Interviewer: The target is a DUF4326 domain-containing protein from Pseudonocardiaceae.

Target sequence: MLAGDAVVVNVRKSGPHKHLVPWLASAGLLSYVGHAGNRHSWPQSDFANPYVREAKVDRQAMLRHYRDYLRGRDDLLDRLRAGELDGMALGCWCAPQPCHAEVLLEHAGSRA

Starting minibinder: MSAPKKILIILIKTYIRIKNLVDRNPSSVSSDILKLMKKIEKILDKGEKEVDKLEEEEKKRNQ

Structure prediction before any mutation:
């Protein structure tokens, strides 16, 4: 049960999860969900947040907009239902602050 | 996947969830909880090395 739940990690090399992220990545448990052009040279994620600028002004509005955006992306919802992110550490840049990865968690499993 | 690795992954994920909550509201937890979290982080680092060692040993036996 809890082993199958996804979590959100901050992938910043000096961030709060810096000692865990490299191991999770080497173990095949890290799914990056952000934009290309990052310090890890990771490619664009299809799950990336199109409302990054809004997060700096109104984070709660950004979360609502990403949730609505994701509801309209049946292709992404199909991948989530297929388990693409199940049990993974979802890599983003915002933790501990909530980000679009928290919304992805809602679809990666049954959550209230 | 080995049982030690499955256990470590559970512990790491649980720790991450707790750390995210604590870091979001650090004044909401006692100093004892903060001390415990530091101890857990060190244990997880050791666990990572032990699991990696066990996997290397298993690979050699299964060549």
């Amino acid at each position: 049960m809890l082993a199958g739940d996804a979590v959100v990690v901050n992938v910043r090399k000096s961030g709060p999860h810096k000692h865990l992220v490299p191991w999770l990545a080497s173990a095949g448990l890290l799914s990056y969900v952000g934009h290309a052009g990052n310090r890890h040279s990771w490619p664009q994620s299809d799950f990336a947040n199109p409302y990054v600028r809004e997060a700096k002004v109104d984070r709660q509005a950004m979360l609502r907009h990403y949730r609505d955006y994701l509801r309209g992306r049946d292709d992404l919802l199909d991948r989530l239902r297929a388990g693409e992110l199940d049990g993974m550490a979802l890599g983003c840049w915002c933790a501990p602050q909530p980000c679009h990865a928290e919304v992805l968690l809602e679809h990666a499993g049954s959550r209230a | 996947m080995s049982a030690p690795k499955k256990i470590l992954i559970i512990l790491i994920k649980t720790y991450i969830r707790i750390k995210n909550l604590v870091d979001r509201n650090p004044s909401s937890v006692s100093s004892d909880i903060l001390k415990l979290m530091k101890k857990i982080e060190k244990i997880l680092d050791k666990g990572e090395k032990e699991v990696d060692k066990l996997e290397e040993e298993e690979k050699k036996r299964n060549q």

Designer: All structures and effects here are computed predictions, with no experimental confirmation.

Interviewer: What about K to L at position 5 and R to V at 17, in the binder's first helix?

Designer: K5 rests against target W23, while R17 touches target V7 and hydrogen-bonds to the D5 backbone. The mutant is inferior by the score and is dropped. L5 still meets W23, but V17 trades arginine's partners for target M1. Losing the hydrogen bond may contribute.

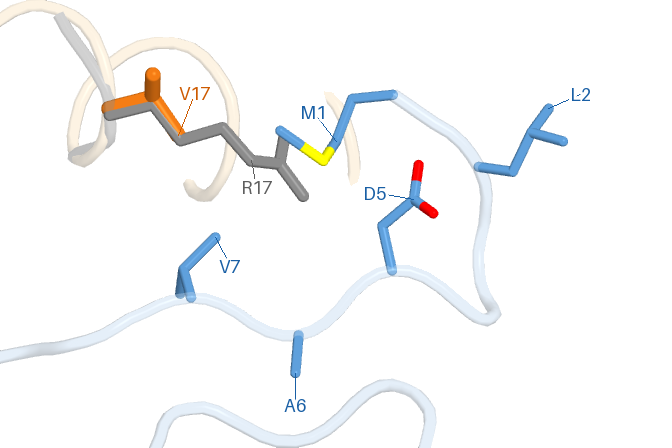
R to V at 17 near target M1, D5 and V7, with the old side chain gray, the new orange and the target blue. Throughout, dashed lines are the polar contacts of just the one model drawn; the text follows the consensus of the predictions, so the two can differ.

Interviewer: And I to L at 16, R to N at 24 and D to N at 52?

Designer: I16 nestles among target V7, V9, H17 and L20. R24 bonds to the target's P96 backbone and forms a salt bridge with E102, while D52, in the second helix, hydrogen-bonds to target W23. This is a far poorer predicted binder, with no reliable placement. Asparagine cannot keep the salt bridge, one possible cause.

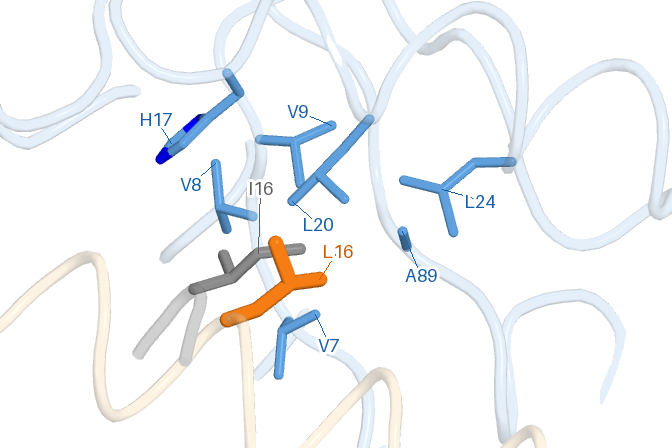
I to L at 16 among target V7, V9, H17 and L20.

Interviewer: How about Y to W at 15, K to F at 19 and N to L at 20?

Designer: Y15 touches target L20, K19 touches target P16, and N20 hydrogen-bonds to target H17 and the V8 backbone. The mutant is far inferior by the score, and its docking is uncertain. The larger rings might crowd the interface.

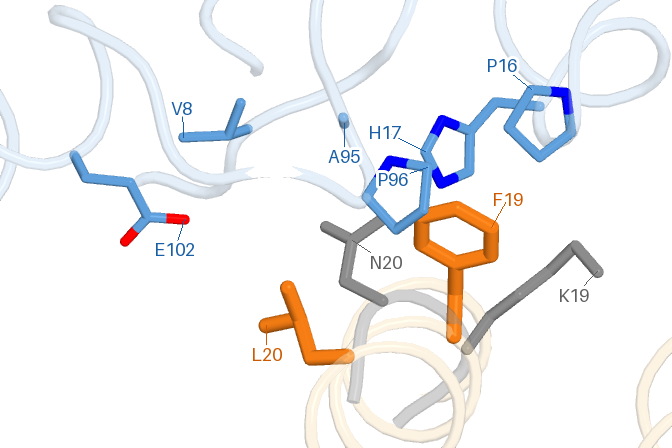
N to L at 20 and K to F at 19, overlaid on the earlier pose near target V8, P16 and H17.

Interviewer: What of I to F at 9 with R to W at 17?

Designer: I9 contacts target W23 and L29, and R17 holds the target's D5 backbone and V7. The pair gives a better predicted binder and becomes the current lead. F9 reaches target L24, L29 and M88, while W17 lies against target M1. Phenylalanine plausibly fills that hydrophobic patch more fully, though either mutation could be responsible.

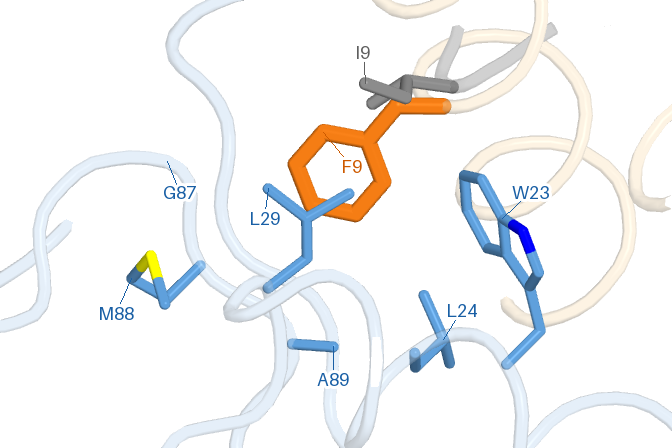
I to F at 9 beside target W23, L24, L29 and M88.

Interviewer: Next, K to L at 5, L to F at 44 and E to D at 48?

Designer: K5 and E48 both lean on target W23, and L44 grazes target L20. By the score, this is far inferior to the current lead. No dependable complex emerges, but a shorter side chain at 48 could leave the tryptophan less covered.

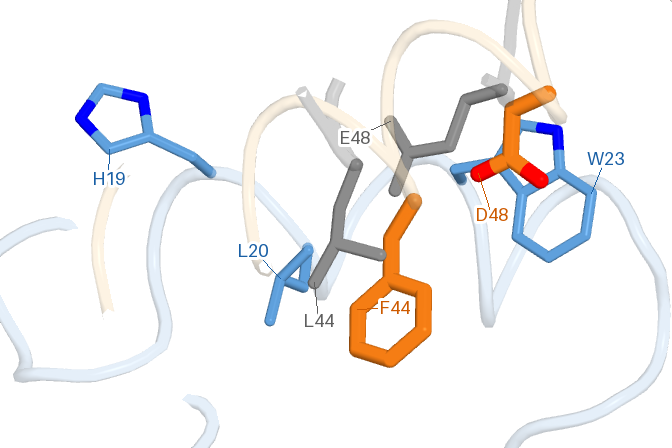
E to D at 48 and L to F at 44, overlaid on the earlier pose near target H19, L20 and W23.

Interviewer: And K to R at 5 with V to F at 51?

Designer: K5 lies against target W23, which V51 only brushes. The result is a much poorer predicted binder with an unresolved position. Arginine keeps the charge, so added bulk around W23 is a possible explanation.

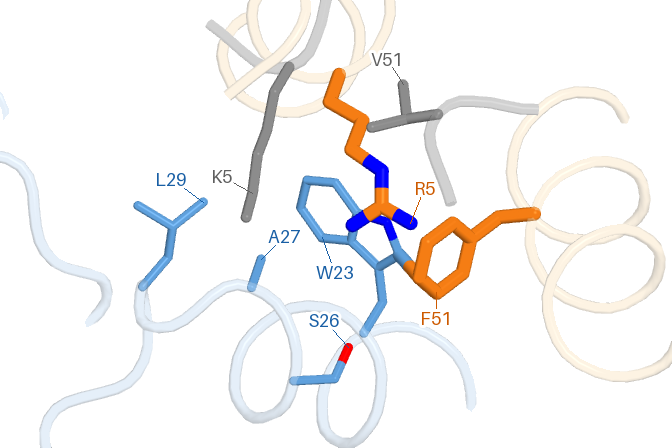
K to R at 5 and V to F at 51 near target W23 and A27.

Interviewer: What happens with F to I at 9 and R to L at 24?

Designer: F9 sits against target L24, L29 and M88, and R24 engages target P96 and E102. The mutant is far inferior by the score and cannot be placed reliably. The starting design docks with I9, so suspicion falls on leucine, which cannot make arginine's polar bonds.

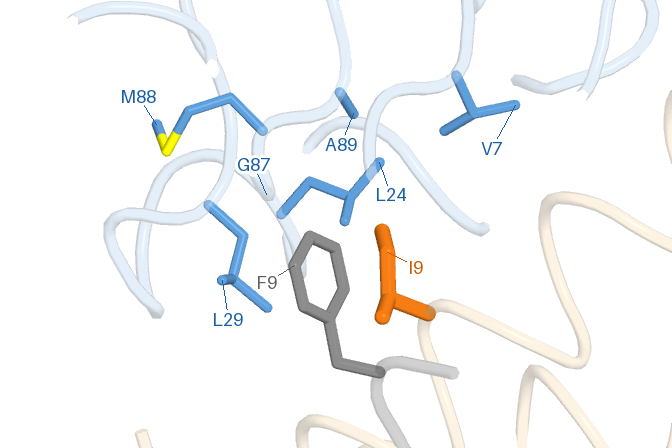
F to I at 9 beside target L24, L29 and M88.

Interviewer: How about L to Y at 8 and K to L at 19?

Designer: L8 touches target W23, and K19 touches target P16. This makes a far poorer predicted binder, with no trustworthy arrangement. Tyrosine may be too large beside W23, or leucine may poorly replace the flexible lysine.

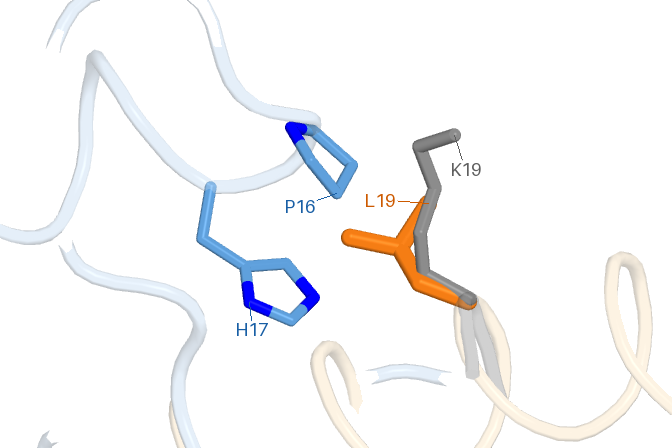
K to L at 19 near target P16 and H17.

Interviewer: And M to A at 1 with I to W at 10?

Designer: The binder's M1, ahead of the first helix, contacts target L29, while I10 meets target A3. By the score, the mutant is far inferior, and its docking is unsettled. Alanine offers less hydrophobic surface, and tryptophan might crowd the target's N-terminal loop.

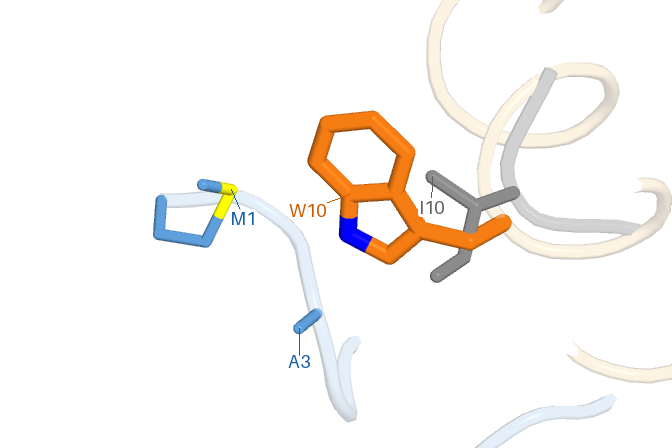
I to W at 10 near target M1 and A3.

Interviewer: What about K to I at 5 and E to R at 41?

Designer: K5 flanks target W23, and E41, in the second helix, touches target H19. It is a much poorer predicted binder, lacking a credible complex. Reversing the charge beside the histidine could matter, as could branching at 5.

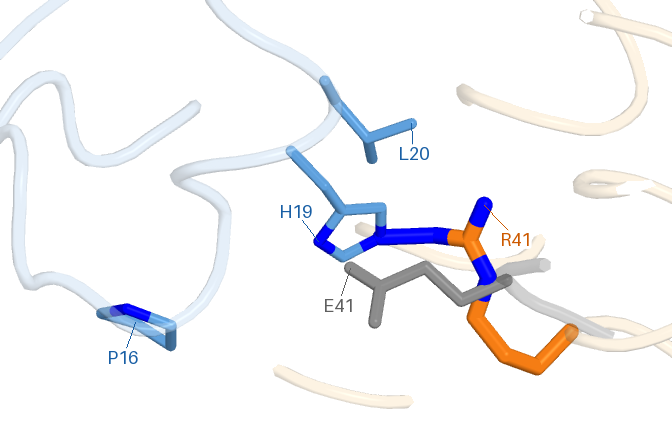
E to R at 41 near target P16, H19 and L20.

Interviewer: Then K to Q at 5, K to R at 19 and D to W at 23?

Designer: These contact target W23, P16 and P96, respectively. The combination is far inferior by the score, with no clear docking. Replacing a small acid with tryptophan is the most drastic change, but the cause is unresolved.

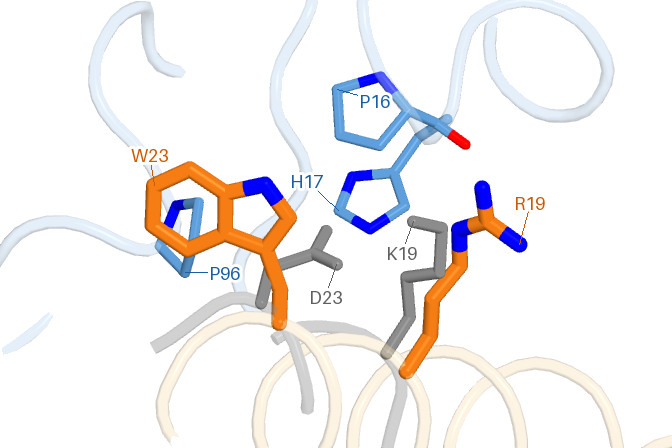
D to W at 23 and K to R at 19 near target P16, H17 and P96.

Interviewer: What of W to R at 17, I to Q at 40 and D to I at 45?

Designer: W17 touches target M1, I40 has no lasting target partner, and D45 skims target H19 and L20. The mutant is superior by the score and becomes the current lead, retaining F9. R17 regains target V7 and the D5 backbone, I45 settles against target H19, and Q40 makes no consistent contact. Binder K5 also gains a hydrogen bond to the target's A27 backbone. The restored arginine bond and nonpolar contact at H19 may both help.

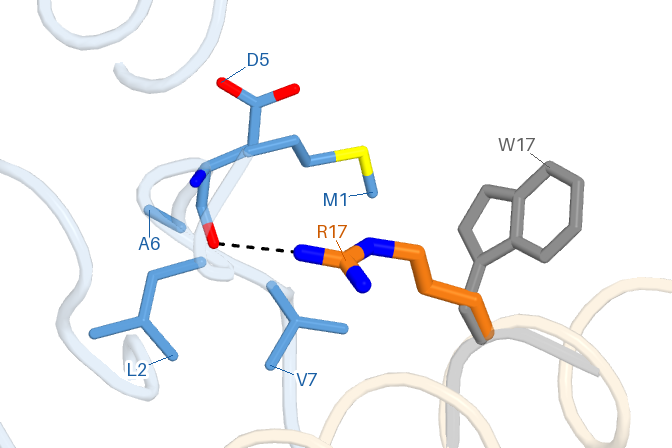
W to R at 17 near target M1, D5 and V7.

Interviewer: And K to M at 13 with E to L at 41?

Designer: K13 hydrogen-bonds to the backbone of target A3, D5 and G87 and touches V7, while E41 meets target H19. This is a far poorer predicted binder, without a reliable placement. Methionine lacks the amino group that ties those target loops together, a likely cost, though the mutation at 41 could contribute.

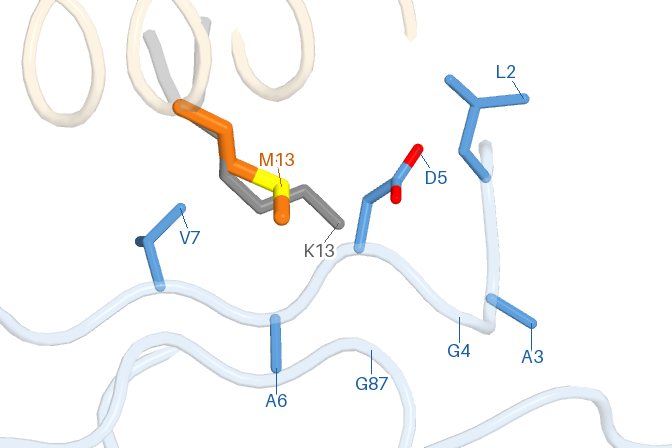
K to M at 13 among target A3, D5, V7 and G87.

Interviewer: How about I to V at 16 and N to I at 20?

Designer: I16 contacts target V7, V9, H17 and L20, while N20 bonds to target H17 and the V8 backbone. The mutant is a better predicted binder and takes over as the current lead. V16 keeps its partners except L20, which binder I12 picks up again. I20 exchanges hydrogen bonds for nonpolar contact with target H17, A95 and P96, and the pair may simply fit more snugly. Leucine at 20 appeared in a far poorer mutant, so either shape or the accompanying mutations matter.

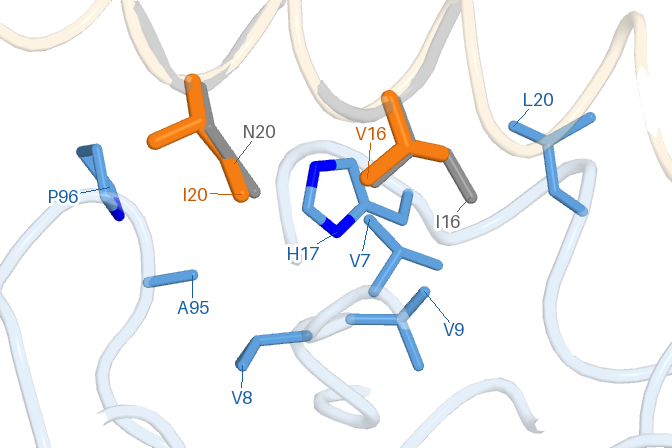
I to V at 16 and N to I at 20 near target V7, V9, H17, A95 and P96.

Interviewer: What about I to V at 12 and Y to N at 15?

Designer: I12 sits against target L20, W23 and L24, and Y15 also covers L20. By the score, the mutant is far inferior, with uncertain docking. Shrinking both probably leaves this hydrophobic helix face underfilled.

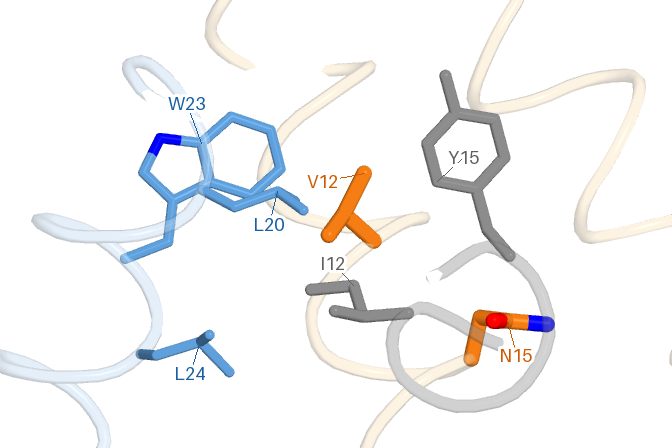
I to V at 12 and Y to N at 15 beside target L20, W23 and L24.

Interviewer: And K to P at 5, I to M at 10 and V to A at 16?

Designer: K5 contacts target W23 and bonds to the A27 backbone, I10 touches target A3, and V16 meets target V7, V9 and H17. It is a much poorer predicted binder, with no convincing complex. Proline cannot supply lysine's side-chain hydrogen bond, and alanine may leave a cavity.

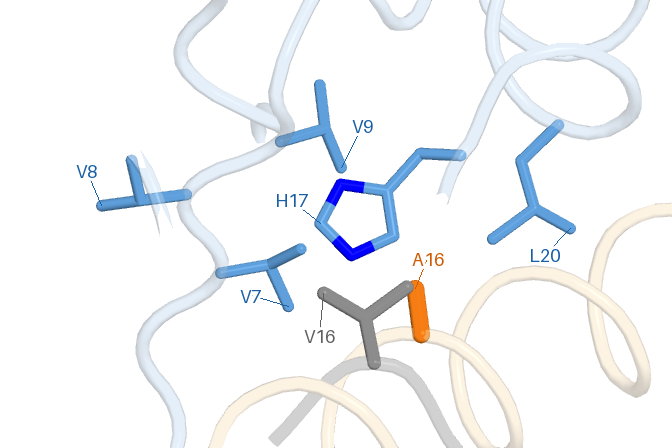
V to A at 16 near target V7, V9 and H17.

Interviewer: Which design comes out best overall?

Designer: The current lead, carrying F9, V16, I20, Q40 and I45, with R17 restored. It is a far better predicted binder than the start, and its modelled interface is confident.

Final sequence: MSAPKKILFILIKTYVRIKILVDRNPSSVSSDILKLMKKQEKILIKGEKEVDKLEEEEKKRNQ

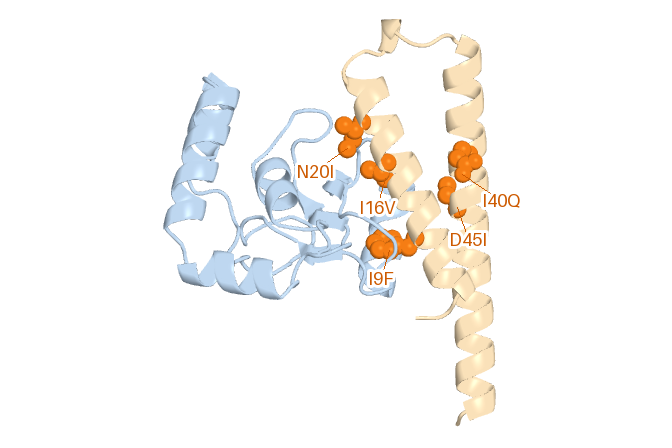
The final complex, target pale blue and binder pale orange, with side chains that differ from the start as orange spheres.

Interviewer: What does this target want from a binder?

Designer: The predictions favor a first helix with fitted hydrophobic side chains: F9 against target L24, L29 and M88, I12 and Y15 over target L20, V16 against target V7 and V9, and I20 beside target A95 and P96. They also favor long, positive side chains, with K13 and R17 bonding to the target's backbone and R24 pairing with its E102. Binder K5, L8, E48, V51 and D52 surround target W23, while E41 and I45 meet target H19.

The predictions argue against stripping the charge from 13 or 24, shrinking 12 and 15 together, or adding bulk around target W23. Every mutant includes several mutations, so these preferences for individual positions remain inferences.